The target is acylphosphatase: MFRIHVMVSGDVQGVWFRISTQDKANELGLTGWVKNLFSNAVEIVAEGDMDNLALLAGWLQDGPPNATVDKISIEWEEKEESEFSSFEIHR

The starting binder is an antibody Fv, its heavy (HC) and light (LC) chains each numbered sequentially: VH: EVQLQQSGAELVKPGASVKISCKASGYSFKDLLMNWVKQSRGKSLEWIGYIVSNGDITNYNQRFKGKATLTVDKSSSTAYIQLNSLTSEDSAVYYCARYIPSRGKTFEYWGQGTSVTVSS VL: DIVMTQTTSSLSASLGDRVTISCRASQDVGNYLNWYQQKPDGTVKLLLYYTSNLASGVPSRFSGSGSGTDYSLTISNLEPEDIATYYCQQRRSLPSTFGGGTKLEIK

The predicted pose of the binder on its target:
């Protein structure tokens, strides 16, 4: 069981980024959340299987069609058990 | 149908490098995740690492850092492993294995293996 | 690293038999445990993932069970095509690690 903590910056707000991330996370069976930050960035926390998390991280490199991702940071953490029961959009 | 075709067997001298290809076909190539696995003669399987095609996201077994380099060519749906500074301990069969999640199911398909023999 | 142990390295059985192959982890792997079949020609395929889920195209005579550190693969009604070596793999912690394998032969 793993967690990733992702920060995405660029032209990533107002382009359906959060709903698209939720859709992708649900497709991959991942839990967690996504939210917009004041810094014109998007923050994602996702938990689940290592391979599914790697695929989500790959998808986040581009995001939805209208997004422009300039920079992405990804931090990995090993977890004993999940802290989330679904993948939610915050705020 | 998903298929993985690996390049042919390699006979190489100590100290050389080799690059093995693994071409994927039969499924969407947008989200290619490729694992690489080593099997020495008479021994178990060792996980080398994986690469995700989008963003070249890699994760390596620490034992293979500096030995193996994983790359991918998205346009040809081909993953590569390069093995550097070869010694007899690198003689093995190398497998690629593609991971494909689909709505609560997991699909994993393996290439046929590529034999690498390092000899003087 | 998590050490995966398959104590039985070789197993002989008759066609139609039920066999069980064991796998023990050096620490709890939380059911993140796969099983693979390697045929004599070197062909490898995934049999089971997350302890008990059958991979696509795998016959229902294969089943998996276990939790914590102790896992098993059961093959019922052995068929000639089941001649292979069977490996467990943990995917709980990095690096992912495999058991030593159990070679299944038909008497």
């Amino acid at each position: 069981m793993f967690r990733i903590h992702v920060m995405v910056s660029g032209d990533v707000q107002g382009v359906w980024f959060r709903i698209s991330t939720q859709d992708k996370a649900n497709e991959l069976g991942l839990t967690g959340w996504v939210k917009n930050l004041f810094s014109n960035a998007v923050e994602i926390v996702a938990e689940g299987d290592m391979d599914n998390l790697a695929l989500l991280a790959g998808w986040l490199q581009d995001g939805p069609p209208n997004a422009t991702v300039d920079k992405i940071s990804i931090e990995w953490e090993e977890k004993e058990e999940s802290e989330f029961s679904s993948f939610e959009i915050h705020r | 149908e998903v298929q993985l075709q690996q390049s042919g067997a390699e006979l190489v001298k100590p100290g050389a490098s080799v690059k093995i290809s693994c071409k994927a076909s039969g499924y969407s190539f947008k989200d290619l995740l490729m694992n690489w696995v080593k099997q020495s003669r008479g021994k178990s399987l060792e996980w080398i690492g994986y690469i995700v095609s989008n963003g070249d996201i890699t994760n390596y077994n620490q034992r293979f850092k500096g030995k193996a380099t994983l790359t991918v060519d998205k346009s040809s749906s081909t993953a590569y492993i390069q093995l550097n500074s070869l010694t007899s301990e690198d003689s093995a069969v190398y497998y690629c294995a593609r991971y494909i999640p689909s709505r609560g199911k997991t699909f994993e398909y393996w290439g046929q293996g590529t034999s690498v023999t390092v000899s003087s | 690293d998590i050490v995966m142990t398959q104590t039985t390295s070789s197993l002989s059985a008759s066609l139609g038999d039920r066999v069980t192959i064991s796998c023990r982890a050096s620490q709890d792997v939380g059911n993140y445990l796969n099983w693979y079949q390697q045929k004599p020609d070197g062909t490898v395929k995934l049999l089971l993932y997350y302890t008990s889920n059958l991979a696509s195209g795998v016959p229902s005579r294969f089943s998996g069970s276990g939790s914590g550190t102790d896992y098993s693969l059961t093959i019922s009604n052995l068929e000639p095509e089941d001649i292979a070596t069977y490996y467990c793999q943990q995917r709980r912690s990095l690096p992912s690690t495999f058991g030593g394998g159990t070679k299944l032969e038909i008497k």

All structures and binding outcomes here are predicted by computer modelling rather than measured.

Q: Does binding survive HC D31W intact?

A: No, it is predicted to weaken. HC D31, in CDR-H1, forms a salt bridge with target K24, which a bulky, neutral tryptophan cannot do. The mutant cannot be placed reliably on the target, so the starting design remains the baseline.

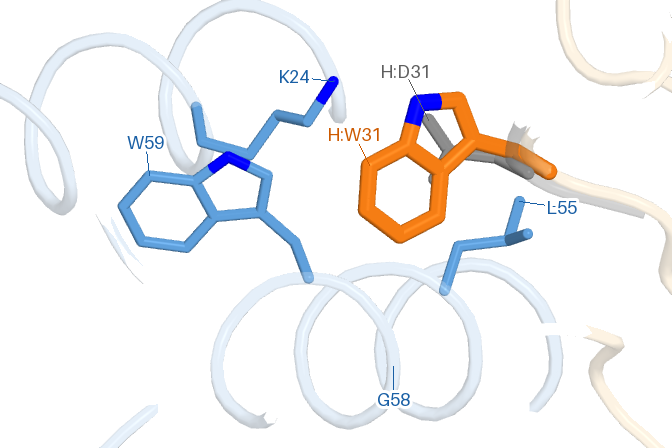
HC D31W near target K24, L55 and W59, with the old side chain gray, the new one orange and target residues blue. The close-ups each come from a single predicted structure, whose polar contacts are dashed; the text counts only contacts that most of the models share.

Q: True or false: with HC L33F/Y50H, the binder no longer binds as well as the baseline.

A: True, it is expected to bind less well. HC L33 (CDR-H1) rests against target D51 and L55, and HC Y50 (CDR-H2) against target M50 and A54. A bulkier phenylalanine or a smaller histidine could spoil that fit, but the mutant's pose is uncertain and neither swap can be singled out.

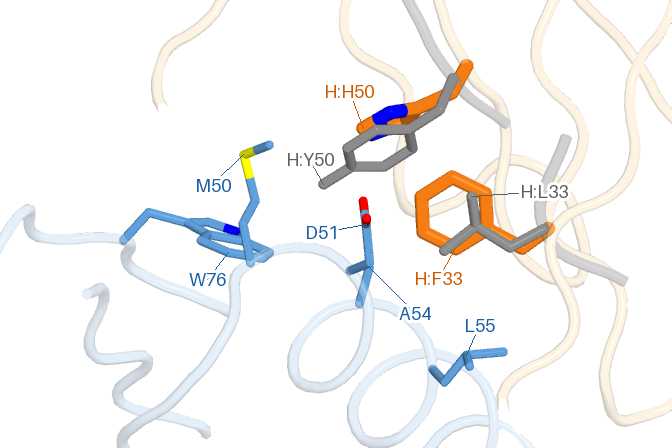
HC L33F/Y50H near target M50, D51, A54 and L55.

Q: Suppose HC P101F is introduced. What happens to binding?

A: It likely improves greatly. The CDR-H3 proline touches target L28 and L55, whereas phenylalanine touches target L28 and N52. Its larger ring plausibly covers this partly hydrophobic, helical surface better. This mutant becomes the baseline.

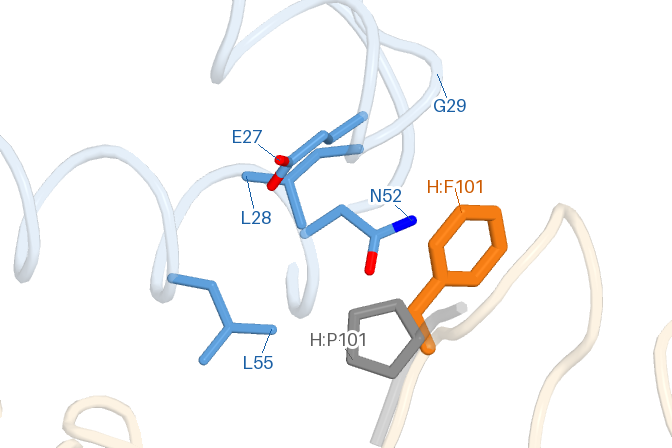
HC P101F near target L28, N52 and L55.

Q: If the binder carries LC R91K, does binding get stronger?

A: No, predicted binding stays about the same. Both arginine and lysine at this CDR-L3 position form a salt bridge with target D51, so either positive group seems to serve in this setting. The baseline keeps arginine.

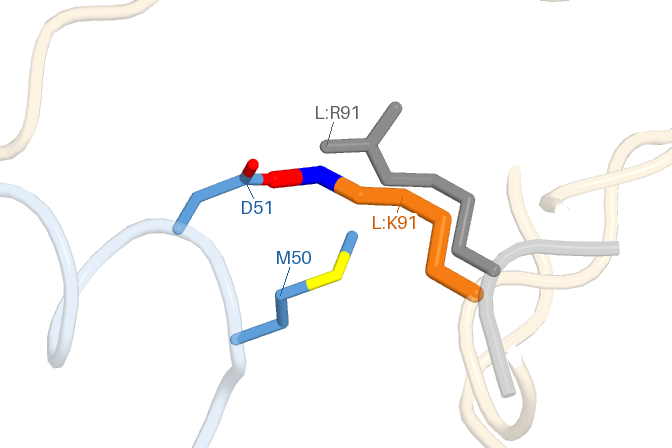
LC R91K near target M50 and D51.

Q: Is HC L32Y/N54F/G55S a gain or a loss for binding?

A: A large predicted loss. HC N54, in CDR-H2, hydrogen-bonds to target D62 and the backbone of target G58, bonds a phenylalanine side chain cannot make. HC G55 only grazes target Q61, and HC L32 has no lasting contact, though either swap could distort its loop. With no dependable model of the complex, the cause stays open.

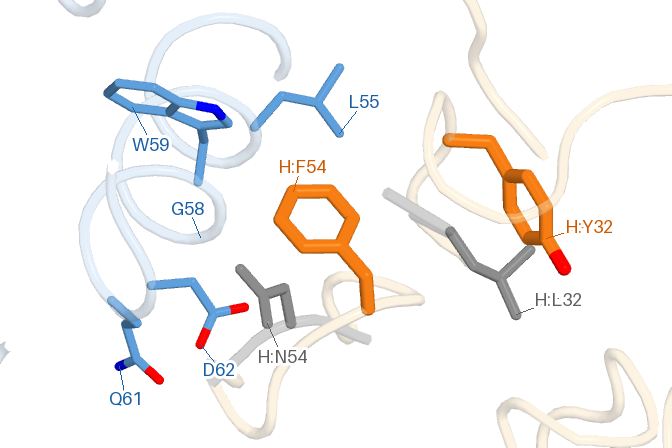
HC N54F and L32Y near target G58, Q61 and D62.

Q: Does binding survive HC N54Q/Y99M with LC R92Y intact?

A: No, it is predicted to weaken sharply. In the baseline, HC N54 hydrogen-bonds to target G58 and D62, HC Y99 to target N52, and LC R92 to the backbone of target K79. HC Y99 also lies against target D51 and L55. Disturbing all these sites may be too much, but no reliable pose emerges to show how.

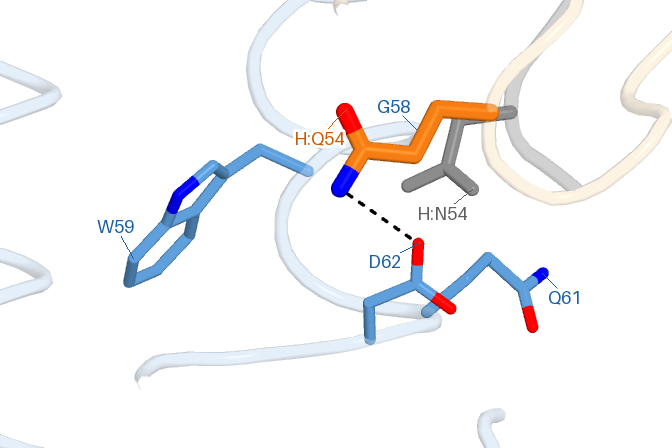
HC N54Q near target G58, Q61 and D62.

Q: True or false: with HC Y99T and LC S93F, the binder falls short of the baseline.

A: True, modelled binding is far weaker. Neither new residue keeps a steady hold on the target. Threonine is probably too short to replace the ring against target D51, N52 and L55, and phenylalanine lacks the hydroxyl with which LC S93 can bond to target E78. Contacts gained elsewhere, including a salt bridge from HC K74 to target D62, do not appear to compensate.

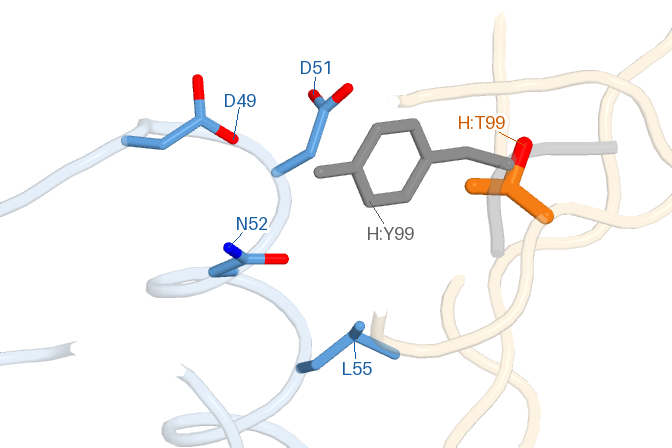
HC Y99T near target D51, N52 and L55.

Q: Suppose HC I100T/T106V is introduced. How does binding respond?

A: It is expected to improve. Neither CDR-H3 position holds the target before or after, so the effect is presumably indirect. HC N54, D56 and I57 now lean on target Q61, while some contacts lapse, including the hydrogen bond from HC N54 to target D62. Both swaps join HC P101F in the baseline.

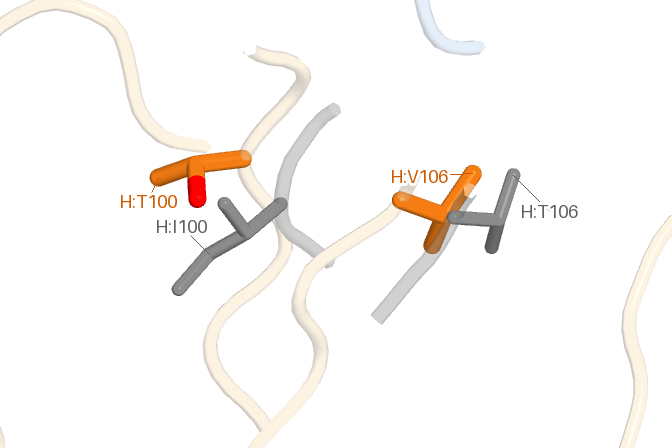
HC I100T/T106V, with no target residue close enough to draw.

Q: If the binder carries LC R91K/L94R, does it bind more tightly?

A: No, predicted binding weakens greatly instead. LC K91 keeps the salt bridge to target D51, and LC R94 touches target M50 as leucine does. However, HC D56 and I57 let go of target Q61, and LC Y32 of target D49, suggesting a shift in the overall fit.

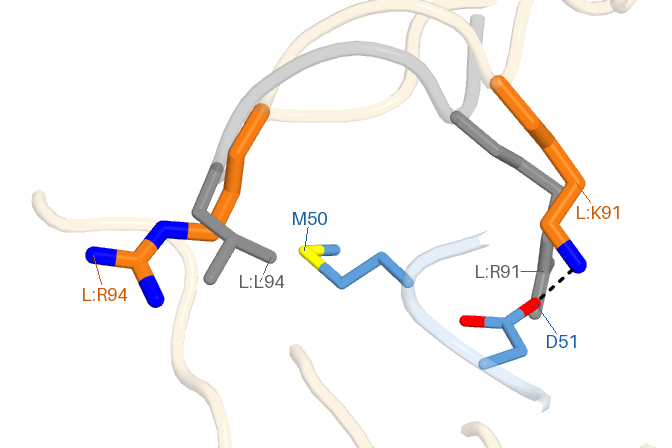
LC R91K/L94R near target M50 and D51.

Q: Would you call HC R103Y a gain or a loss?

A: A large loss, by prediction. Neither side chain at this CDR-H3 position engages the target consistently. LC R92 stops packing against target E78, but the contacts hardly explain so big a drop.

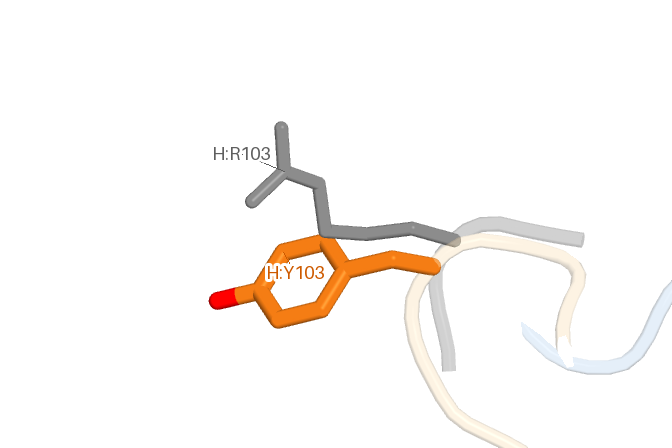
HC R103Y, with no target residue near enough to show.

Q: Does the present baseline's binding survive LC R91K alone?

A: No, this time it is computed to weaken severely. The salt bridge to target D51 persists, but packing is lost between HC D56 and target Q61 and between LC R92 and target E78. The fit adopted with HC I100T/T106V may depend on arginine's longer reach.

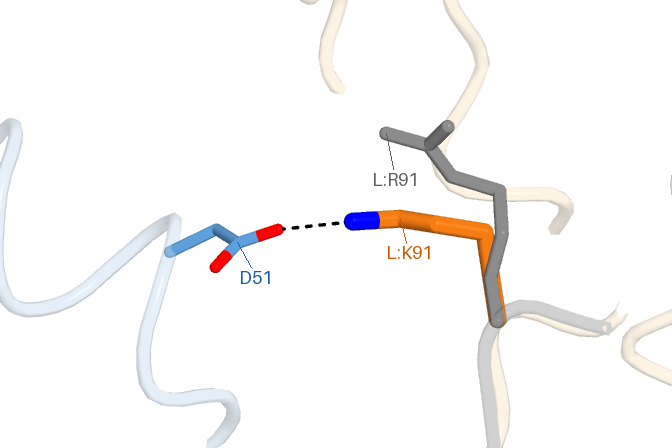
LC R91K near target D51, with the old binder laid onto the new pose.

Q: True or false: with HC Y50D, the binder no longer matches the baseline.

A: True, it is predicted to bind far less well. Tyrosine sits against target A54, whereas aspartate puts a negative charge beside target D51, which probably repels it. HC L33 also loses its contact with target L55.

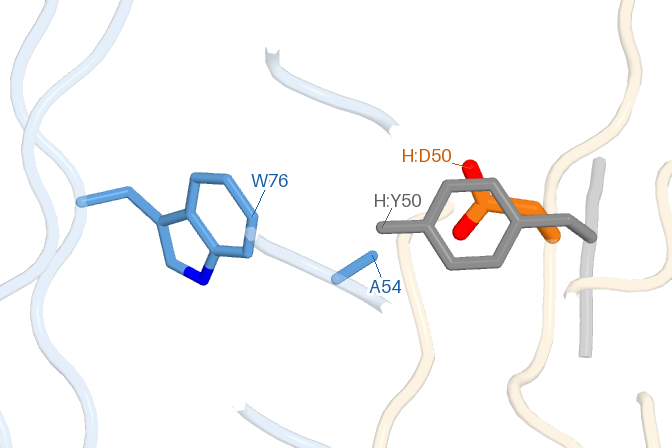
HC Y50D near target A54 and W76.

Q: Suppose HC S102K and LC R91K arrive together. What happens?

A: Binding is expected to weaken greatly. HC position 102 has no stable target contact with either residue. LC K91 still pairs with target D51, but LC R92 loses its salt bridge to target E78. Since LC R91K alone is also very costly on this baseline, HC S102K need not be responsible.

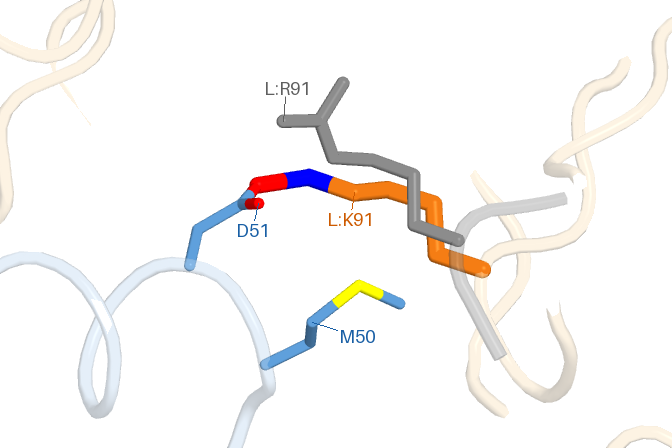
LC R91K beside target M50 and D51.

Q: If the binder carries HC R103Y with LC R91K/L94R, does binding get stronger?

A: Yes, it is predicted to strengthen. HC Y103 now rests on target E27 and makes a backbone-to-backbone hydrogen bond with it, and HC S102 bonds to the same residue. LC K91 adds packing to its salt bridge with target D51, while LC R94 reaches target W76 as well as M50. The HC and LC changes each fare far worse separately, so they seem to cooperate. All three swaps enter the baseline.

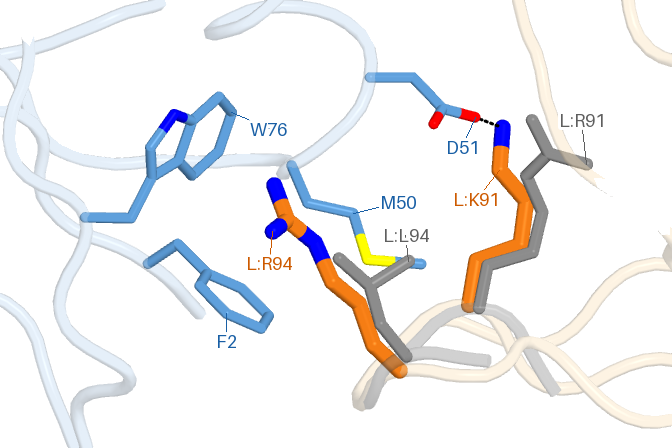
LC R91K/L94R near target F2, M50, D51 and W76.

Q: Is HC L32I/F107E with LC P95T a gain or a loss?

A: Seemingly neither; the prediction is a wash. HC I32 merely brushes target L55, like the leucine it replaces, and the other two positions have no persistent target contact. That may be why they tolerate change despite some reshuffled contacts elsewhere. The baseline stands.

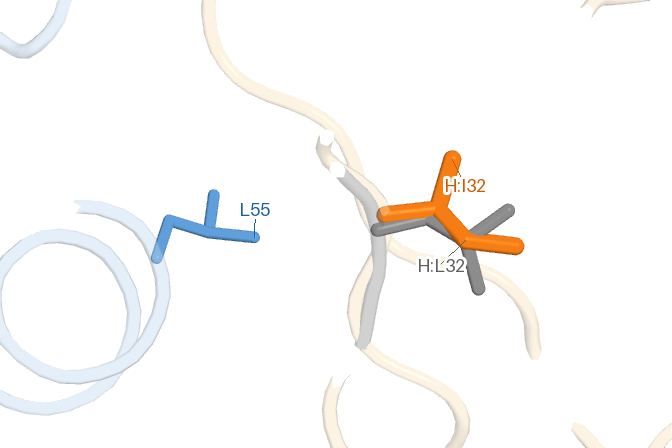
HC L32I near target L55.

Q: Does binding survive HC Y103R/V106I intact?

A: Yes, predicted binding is about the same. HC positions 102 and 103 lose their hold on target E27, and HC position 106 still has no regular partner. The target E27 contacts therefore look dispensable here, unless HC V106I offsets their loss. Neither swap is kept.

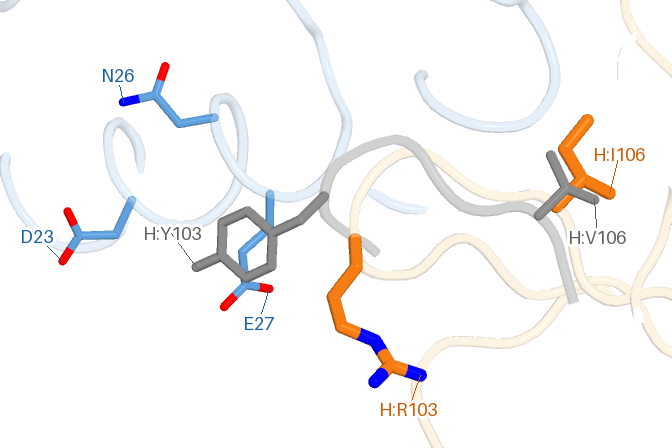
HC Y103R/V106I near target D23, N26 and E27.

The best design, predicted to bind far better than the start, carries HC I100T/P101F/R103Y/T106V and LC R91K/L94R: VH: EVQLQQSGAELVKPGASVKISCKASGYSFKDLLMNWVKQSRGKSLEWIGYIVSNGDITNYNQRFKGKATLTVDKSSSTAYIQLNSLTSEDSAVYYCARYTFSYGKVFEYWGQGTSVTVSS VL: DIVMTQTTSSLSASLGDRVTISCRASQDVGNYLNWYQQKPDGTVKLLLYYTSNLASGVPSRFSGSGSGTDYSLTISNLEPEDIATYYCQQKRSRPSTFGGGTKLEIK

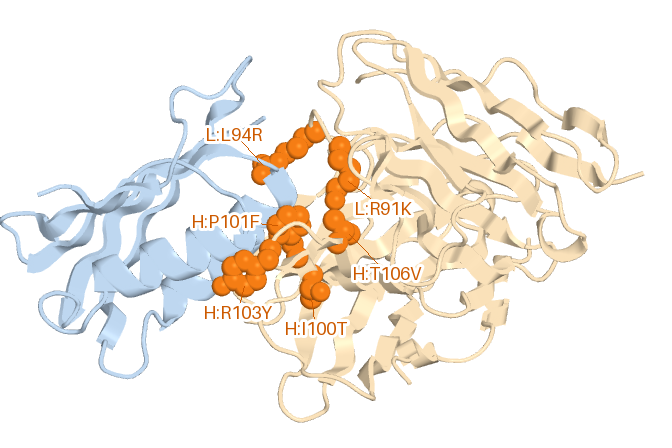
The whole final complex, with the target pale blue, the binder pale orange and side chains that differ from the start as orange spheres.

The predictions favor a binder that covers the target helix bearing D51, N52, A54 and L55 with hydrophobic and aromatic side chains: HC L33, Y50, Y99 and F101. The last, which also meets target L28, gives the clearest single gain.

Around that core, they favor complementary charged and polar groups: HC D31 against target K24, a positive residue at LC 91 against target D51, and LC R92 and S93 against target E78. HC N54 and I57 cover target Q61. Lysine at LC 91 depends on its setting, and does best alongside HC Y103 and LC R94, whose long side chain spans target M50 and W76.

The predictions disfavor tryptophan at HC 31 and negative charge at HC 50, near target D51. Replacing HC L33, N54 or Y99, or LC R92 or S93, also looks risky, although each is changed only in company with other swaps.